Designing a minibinder for a bacterial nucleotidyl transferase domain protein

The target is a bacterial polymerase nucleotidyl transferase domain-containing protein.

Target sequence: MSELRARTEAELKTILDELVNNVQPIFGESLKKVILFGSYARGDFDAESDIDVMLLVNEDEAELNKYSDTLSDLLVLIDLKYDVLIADIVQDYSKFNKFINVLPFYQHVQNEGVVIYEQ

Starting binder sequence: SEEEVEEIIAELERMVQQDPDPDLTRVRKLLQKLKQFAVDGDDPDIWEKYKEFSKQFREILRRLREQ

Computed backbone of the complex, before any changes:
């Protein structure tokens, strides 16, 4: 019961607010949008469900690796604090917009996703 | 690349299945990379490996939280 209640709407909001507040200084002006998707966005999550988030960053795909260490350090701390796993995708914002009508995965994220941050 | 994916999988196997005290930041970094490859390639075999390693990583996190 505790794990399911730890991932209620109120607890999810707390976790996602902390995520957004801490990723903004990492990416600065480049962070354009954060989308919650997957089972938590659909509402059919269980105790083993990851929290799926897409971070849309306005930089070339080749440049996104520079954030990897800092983001991983942050997300480990959040994962431990809340007993969750945040399963992130860091995605080139222009590529997402360009291929949104072509790639089934991007369509799924757009269709079921909940925008939790937008610049 | 396929070679890069194979290297990530081998290192994740070592870290989450064999190392009693793995570097959590590095495991998480490798998981994120593997997920990115699964998404970019739309490859169900990579998705299956990602999900397997994610469950193992979450068990490691749970053990650490209980300490």
């Amino acid at each position: 019961m505790s794990e399911l209640r730890a991932r209620t709407e109120a607890e999810l909001k707390t976790i996602l607010d902390e995520l957004v507040n801490n990723v903004q200084p990492i990416f600065g002006e480049s962070l354009k949008k954060v989308i919650l998707f997957g089972s938590y966005a659909r509402g059919d999550f269980d105790a083993e469900s990851d929290i799926d988030v897409m971070l849309l960053v306005n930089e070339d795909e080749a440049e996104l690796n520079k954030y990897s260490d800092t983001l991983s350090d942050l997300l480990v701390l959040i994962d431990l604090k809340y007993d969750v796993l945040i399963a992130d995708i860091v995605q080139d914002y222009s590529k997402f917009n360009k291929f949104i009508n072509v790639l089934p995965f991007y369509q799924h994220v757009q269709n079921e996703g909940v925008v939790i941050y937008e610049q | 690349s396929e070679e890069e994916v194979e290297e990530i999988i081998a290192e994740l196997e070592r870290m989450v299945q064999q190392d009693p005290d793995p570097d959590l930041t590095r495991v998480r970094k490798l998981l994120q990379k593997l997920k990115q490859f699964a998404v970019d390639g739309d490859d169900p075999d990579i998705w299956e490996k990602y999900k397997e390693f994610s469950k193992q990583f979450r068990e490691i996190l749970r053990r650490l939280r209980e300490q």

All structures and binding outcomes described here come from computer prediction, not from measurement.

What happens when the starting binder receives Q36->M in helix 2 and L61->M in helix 3? Prediction: the pair is neutral, so the starting design stays. M36 trades a hydrogen bond to the target's Q91 for contact with its I89, while M61 lies against the target's D79 and L80 just as leucine does. Methionine seems tolerable at both sites, though opposing effects could cancel.

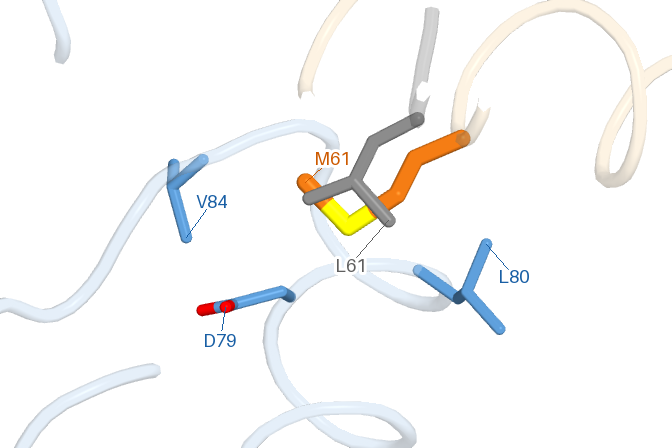
L61->M beside the target's D79, L80 and V84, with the old side chain gray, the new one orange and target residues blue. Here and below, any dashes link polar atoms that lie close in one sampled model; a bond that most other predictions lack is treated as absent in the text.

How does the binder fare with R28->Q and Q32->H, both in helix 2? Prediction: this variant ranks worse and is set aside. R28 forms salt bridges with the target's D79 and D88 and a hydrogen bond to its I86 backbone. Q28 gives these up for hydrogen bonds to the target's S72 and D88, and H32 also bonds to D88. Either replacement could be responsible.

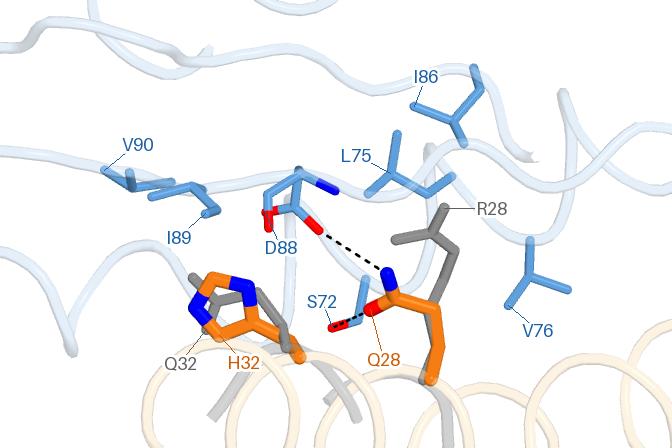
R28->Q and Q32->H near the target's S72, L75, V76, I86 and D88.

What if the binder's Q36 is shortened by one carbon, with Q36->N? Prediction: the replacement is deleterious. The hydrogen bond to the target's Q91 disappears, and N36 only grazes its I89. Since methionine also loses that bond without an overall cost, reach may matter more here than the amide group.

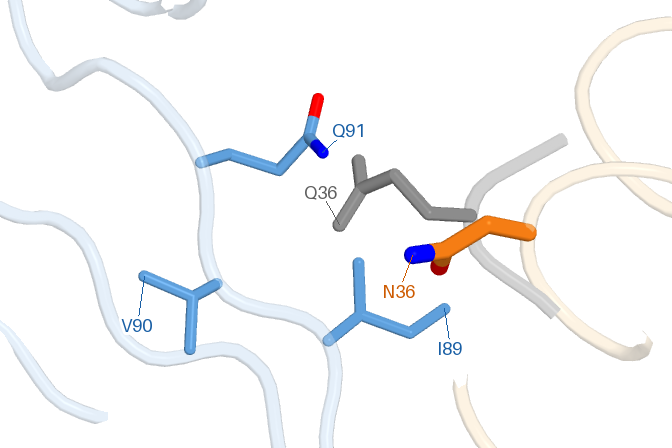
Q36->N with the target's I89, V90 and Q91.

How does R28->V affect the binder? Prediction: the variant is a poorer binder. Valine sits against the target's S72, L75 and V76 but cannot reproduce arginine's salt bridges or hydrogen bond. Nonpolar contact alone seems insufficient next to the target's acidic D79 and D88.

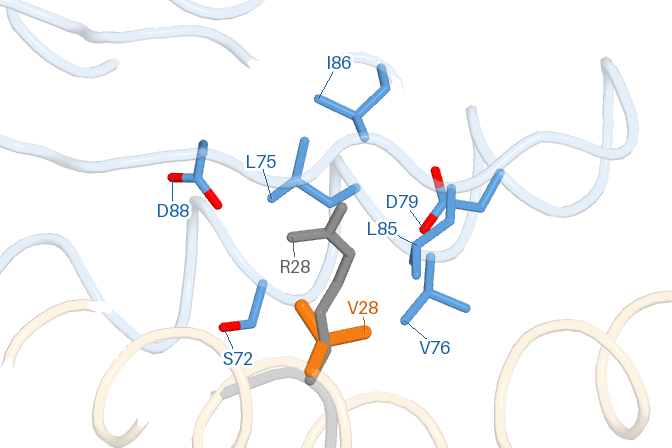
R28->V among the target's S72, L75, V76, D79, I86 and D88.

What comes of reversing a charge in the binder's helix 2 with K33->E? Prediction: it ranks worse. Lysine only brushes the target's N65, and glutamate only brushes its S68, so direct contacts do not explain the result. Added negative charge may be unwelcome near this acidic surface.

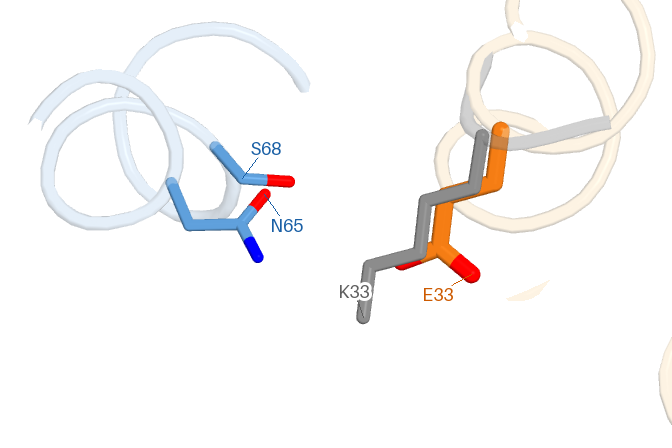
K33->E near the target's N65 and S68.

What does Q32->H do to the binder on its own? Prediction: it ranks far worse. Q32 rests against the target's D88, but with histidine the binder cannot be placed reliably, leaving no new contacts to interpret. Histidine may therefore account for the earlier loss alongside R28->Q, although that pair suffers less.

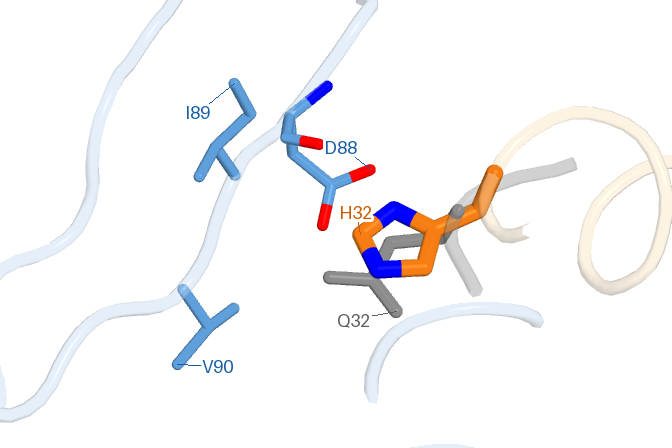
Q32->H with the target's D88, I89 and V90.

How does the binder respond when two leucines become polar, with L24->Q and L61->E? Prediction: the pair is deleterious. The binder settles into a different position, where Q24 has no lasting contact and E61 merely skims the target's V76. The leucines cover the target's V76, D79 and L80, so lost nonpolar contact is a plausible cause, but their shares cannot be separated.

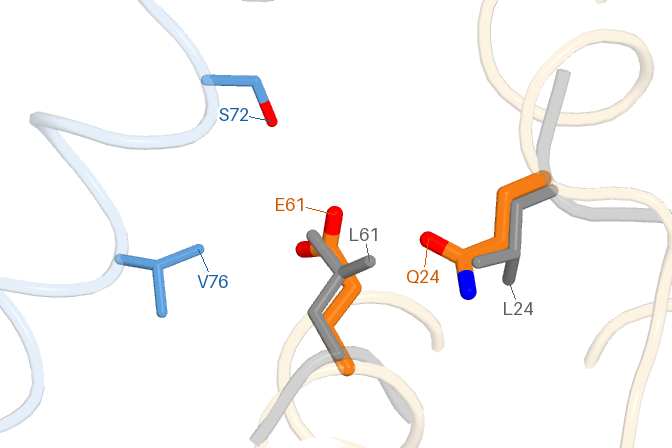
L24->Q and L61->E near the target's S72 and V76, with the old binder superimposed on the new pose.

What about L24->M with V39->A, both in the binder's helix 2? Prediction: this variant is a much poorer binder. No dependable binding arrangement emerges. In the starting design, L24 meets the target's V76, and V39 meets its I89 and F105. Alanine would cover less of that hydrophobic patch, though methionine may contribute to the loss too.

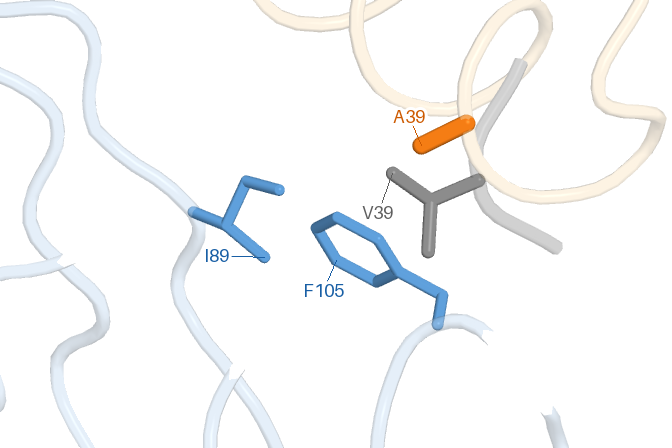
V39->A beside the target's I89 and F105.

What if the binder takes an aromatic ring through L24->Y? Prediction: the replacement is strongly deleterious. The binder's placement becomes too uncertain to read contacts from it. Tyrosine may be too bulky or too polar for the spot that leucine fills against the target's V76.

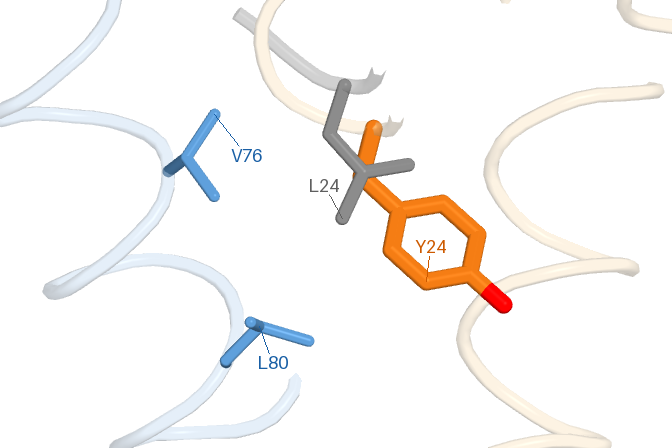
L24->Y near the target's V76 and L80.

What follows from K35->W in the binder's helix 2? Prediction: the variant ranks better and becomes the best design so far. Lysine's salt bridge to the target's D52 and hydrogen bond to its A87 backbone are lost, while tryptophan keeps the contacts with A87 and I89. A broad ring probably covers these nonpolar strand residues well enough to outweigh the lost bonds.

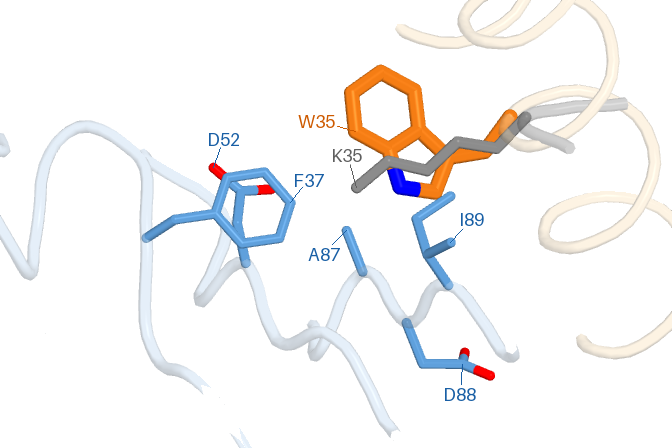
K35->W among the target's F37, D52, A87, D88 and I89.

With W35 in place, what does Q32->S do to the binder? Prediction: it is beneficial, and the variant takes over as the best design so far. Q32 lies against the target's D88 and bonds to its backbone, whereas S32 bonds to the side chain. A small hydroxyl donor appears to suit this carboxylate better than the larger glutamine or histidine.

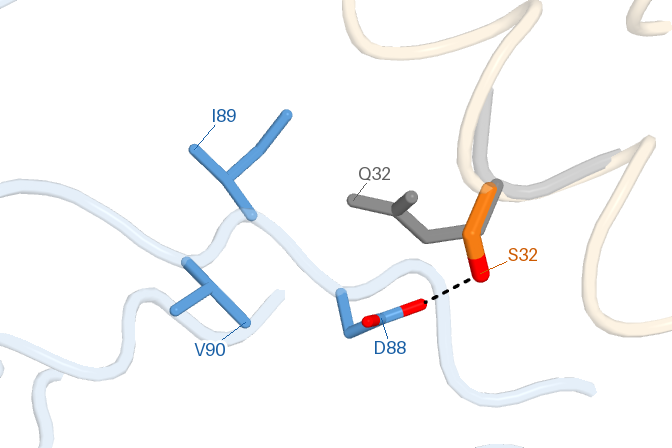
Q32->S with the target's D88, I89 and V90.

How does the binder carrying S32 and W35 fare with L24->V? Prediction: it ranks worse, and L24 stays. The shorter valine hardly reaches the target's V76, against which leucine fits closely. Together with the tyrosine result, this suggests that size and shape matter here as well as hydrophobicity.

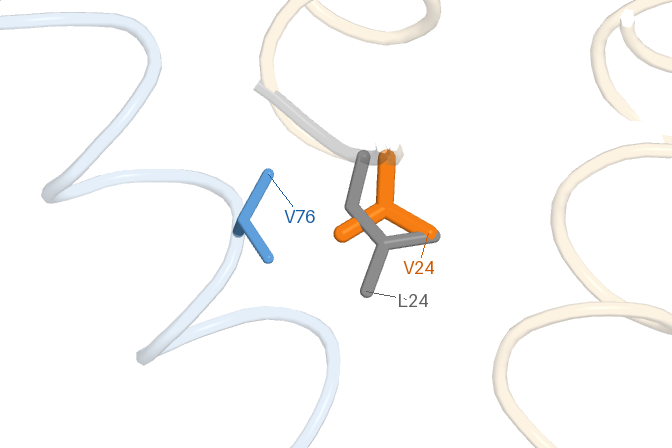
L24->V opposite the target's V76.

What happens with L61->F and E66->M in the binder's helix 3? Prediction: the variant ranks far below the best design so far. F61 still meets the target's D79 and L80. E66 only grazes the target's M1 and S2, while M66 rests against M1. The binder's R62 loses touch with the target's D83, but these modest shifts do not explain so large a drop or show which replacement causes it.

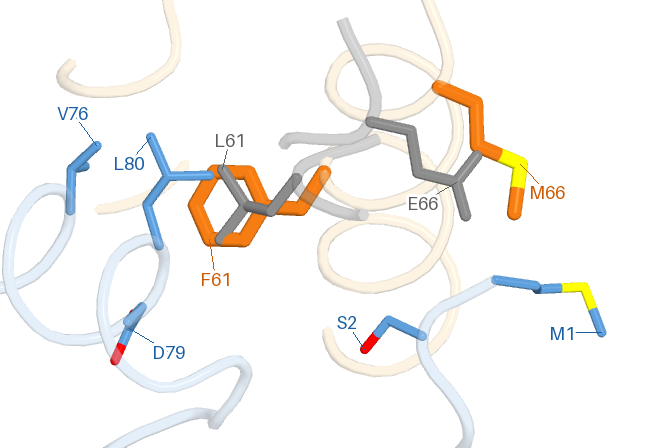
L61->F and E66->M with the target's M1, S2, V76, D79 and L80.

What is the effect of R58->V, also in the binder's helix 3? Prediction: the variant is a poorer binder. In the best design so far, R58 forms a salt bridge and a backbone hydrogen bond with the target's D83 and lies along its V84 and L85. Valine makes only glancing contacts. Arginine's reach and charge seem to be worth its closeness to the target's positively charged R7.

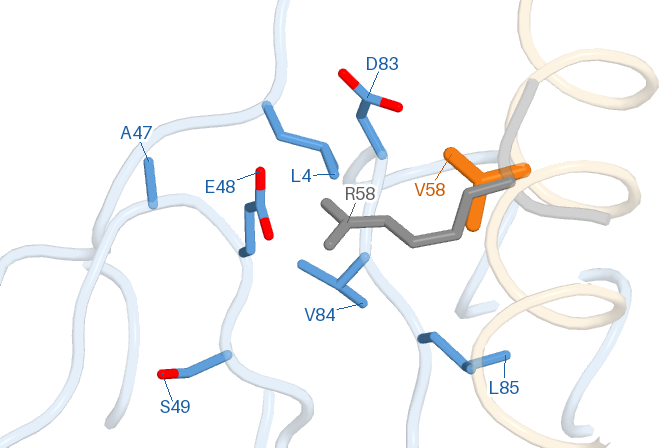
R58->V near the target's L4, E48, D83, V84 and L85.

How does the binder with S32 and W35 respond to R28->Q plus W47->F in helix 3? Prediction: the pair is beneficial, giving a new best design so far. Q28 again exchanges arginine's salt bridges for hydrogen bonds to the target's S72 and D88, keeping contact with its L75 and V76. Neither residue at binder position 47 touches the target consistently, but the binder's W35 now also meets the target's F37. Glutamine evidently can serve with these neighbors, though neither replacement can be credited alone.

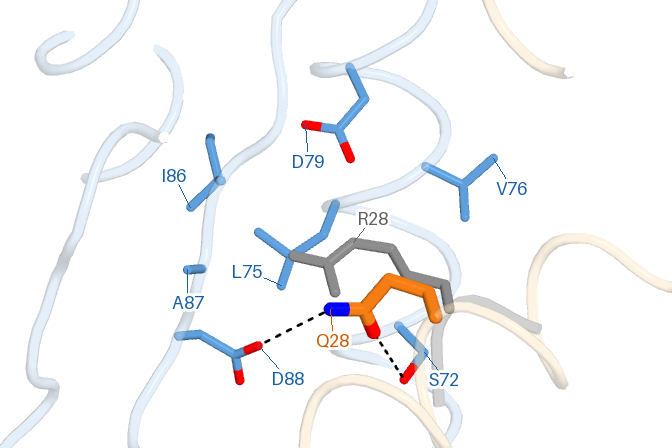
R28->Q among the target's S72, L75, V76, D79, I86 and D88.

What does S54->I in helix 3 do to this binder? Prediction: it ranks far worse, so S54 is kept. Serine hydrogen bonds to the target's D50. With isoleucine the binder shifts position, and I54 only brushes the target's L85 and D88. A bulky nonpolar group probably fits poorly where a small hydroxyl meets an acidic loop.

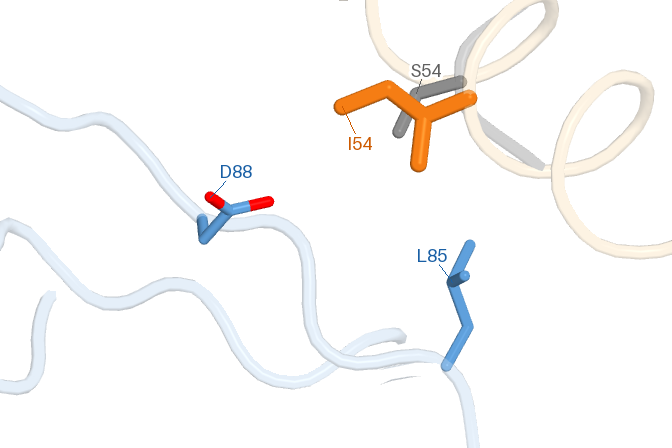
S54->I near the target's L85 and D88, with the old binder superimposed on the new pose.

The best design overall carries R28->Q, Q32->S, K35->W and W47->F. It ranks far better than the starting design, and its interface is predicted with confidence.

Final binder sequence: SEEEVEEIIAELERMVQQDPDPDLTRVQKLLSKLWQFAVDGDDPDIFEKYKEFSKQFREILRRLREQ

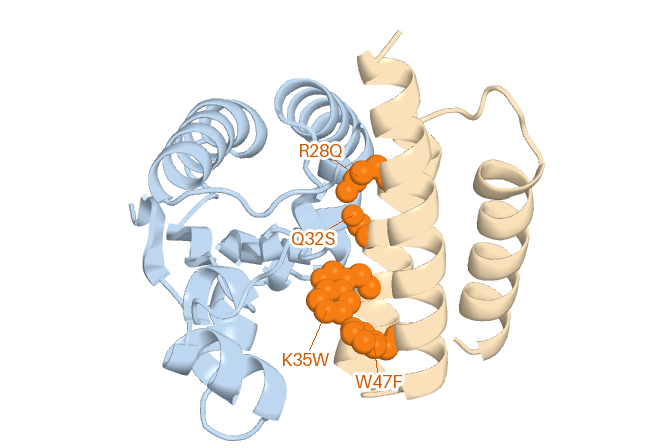
The final complex, with the target pale blue, the binder pale orange and side chains that differ from the start shown as orange spheres.

The predictions favor well-fitted nonpolar side chains over the target's hydrophobic patches. On the binder, that means tryptophan at 35 against the target's F37, A87 and I89, and leucine at 24 against its V76. The binder's V39, F57 and L61 cover the target's F105, L85 and L80 respectively, though none was replaced on its own. Binder position 36 seems to need the reach of glutamine or methionine.

Around the target's acidic residues, the predictions favor hydrogen bond donors: serine at binder position 32 for the target's D88, serine at 54 for its D50, and a long polar side chain at 28, which is glutamine in the final combination. They also favor keeping the binder's K33 and R58. Its unchanged T25, K29 and R65 add polar contacts with the target's D73, D69 and L80 backbone.

The binder replacements to avoid, by these predictions, are tyrosine or valine at 24, valine at 28 or 58, histidine at 32, glutamate at 33, asparagine at 36 and isoleucine at 54. The pairs L24->Q with L61->E, L24->M with V39->A, and L61->F with E66->M are also disfavored.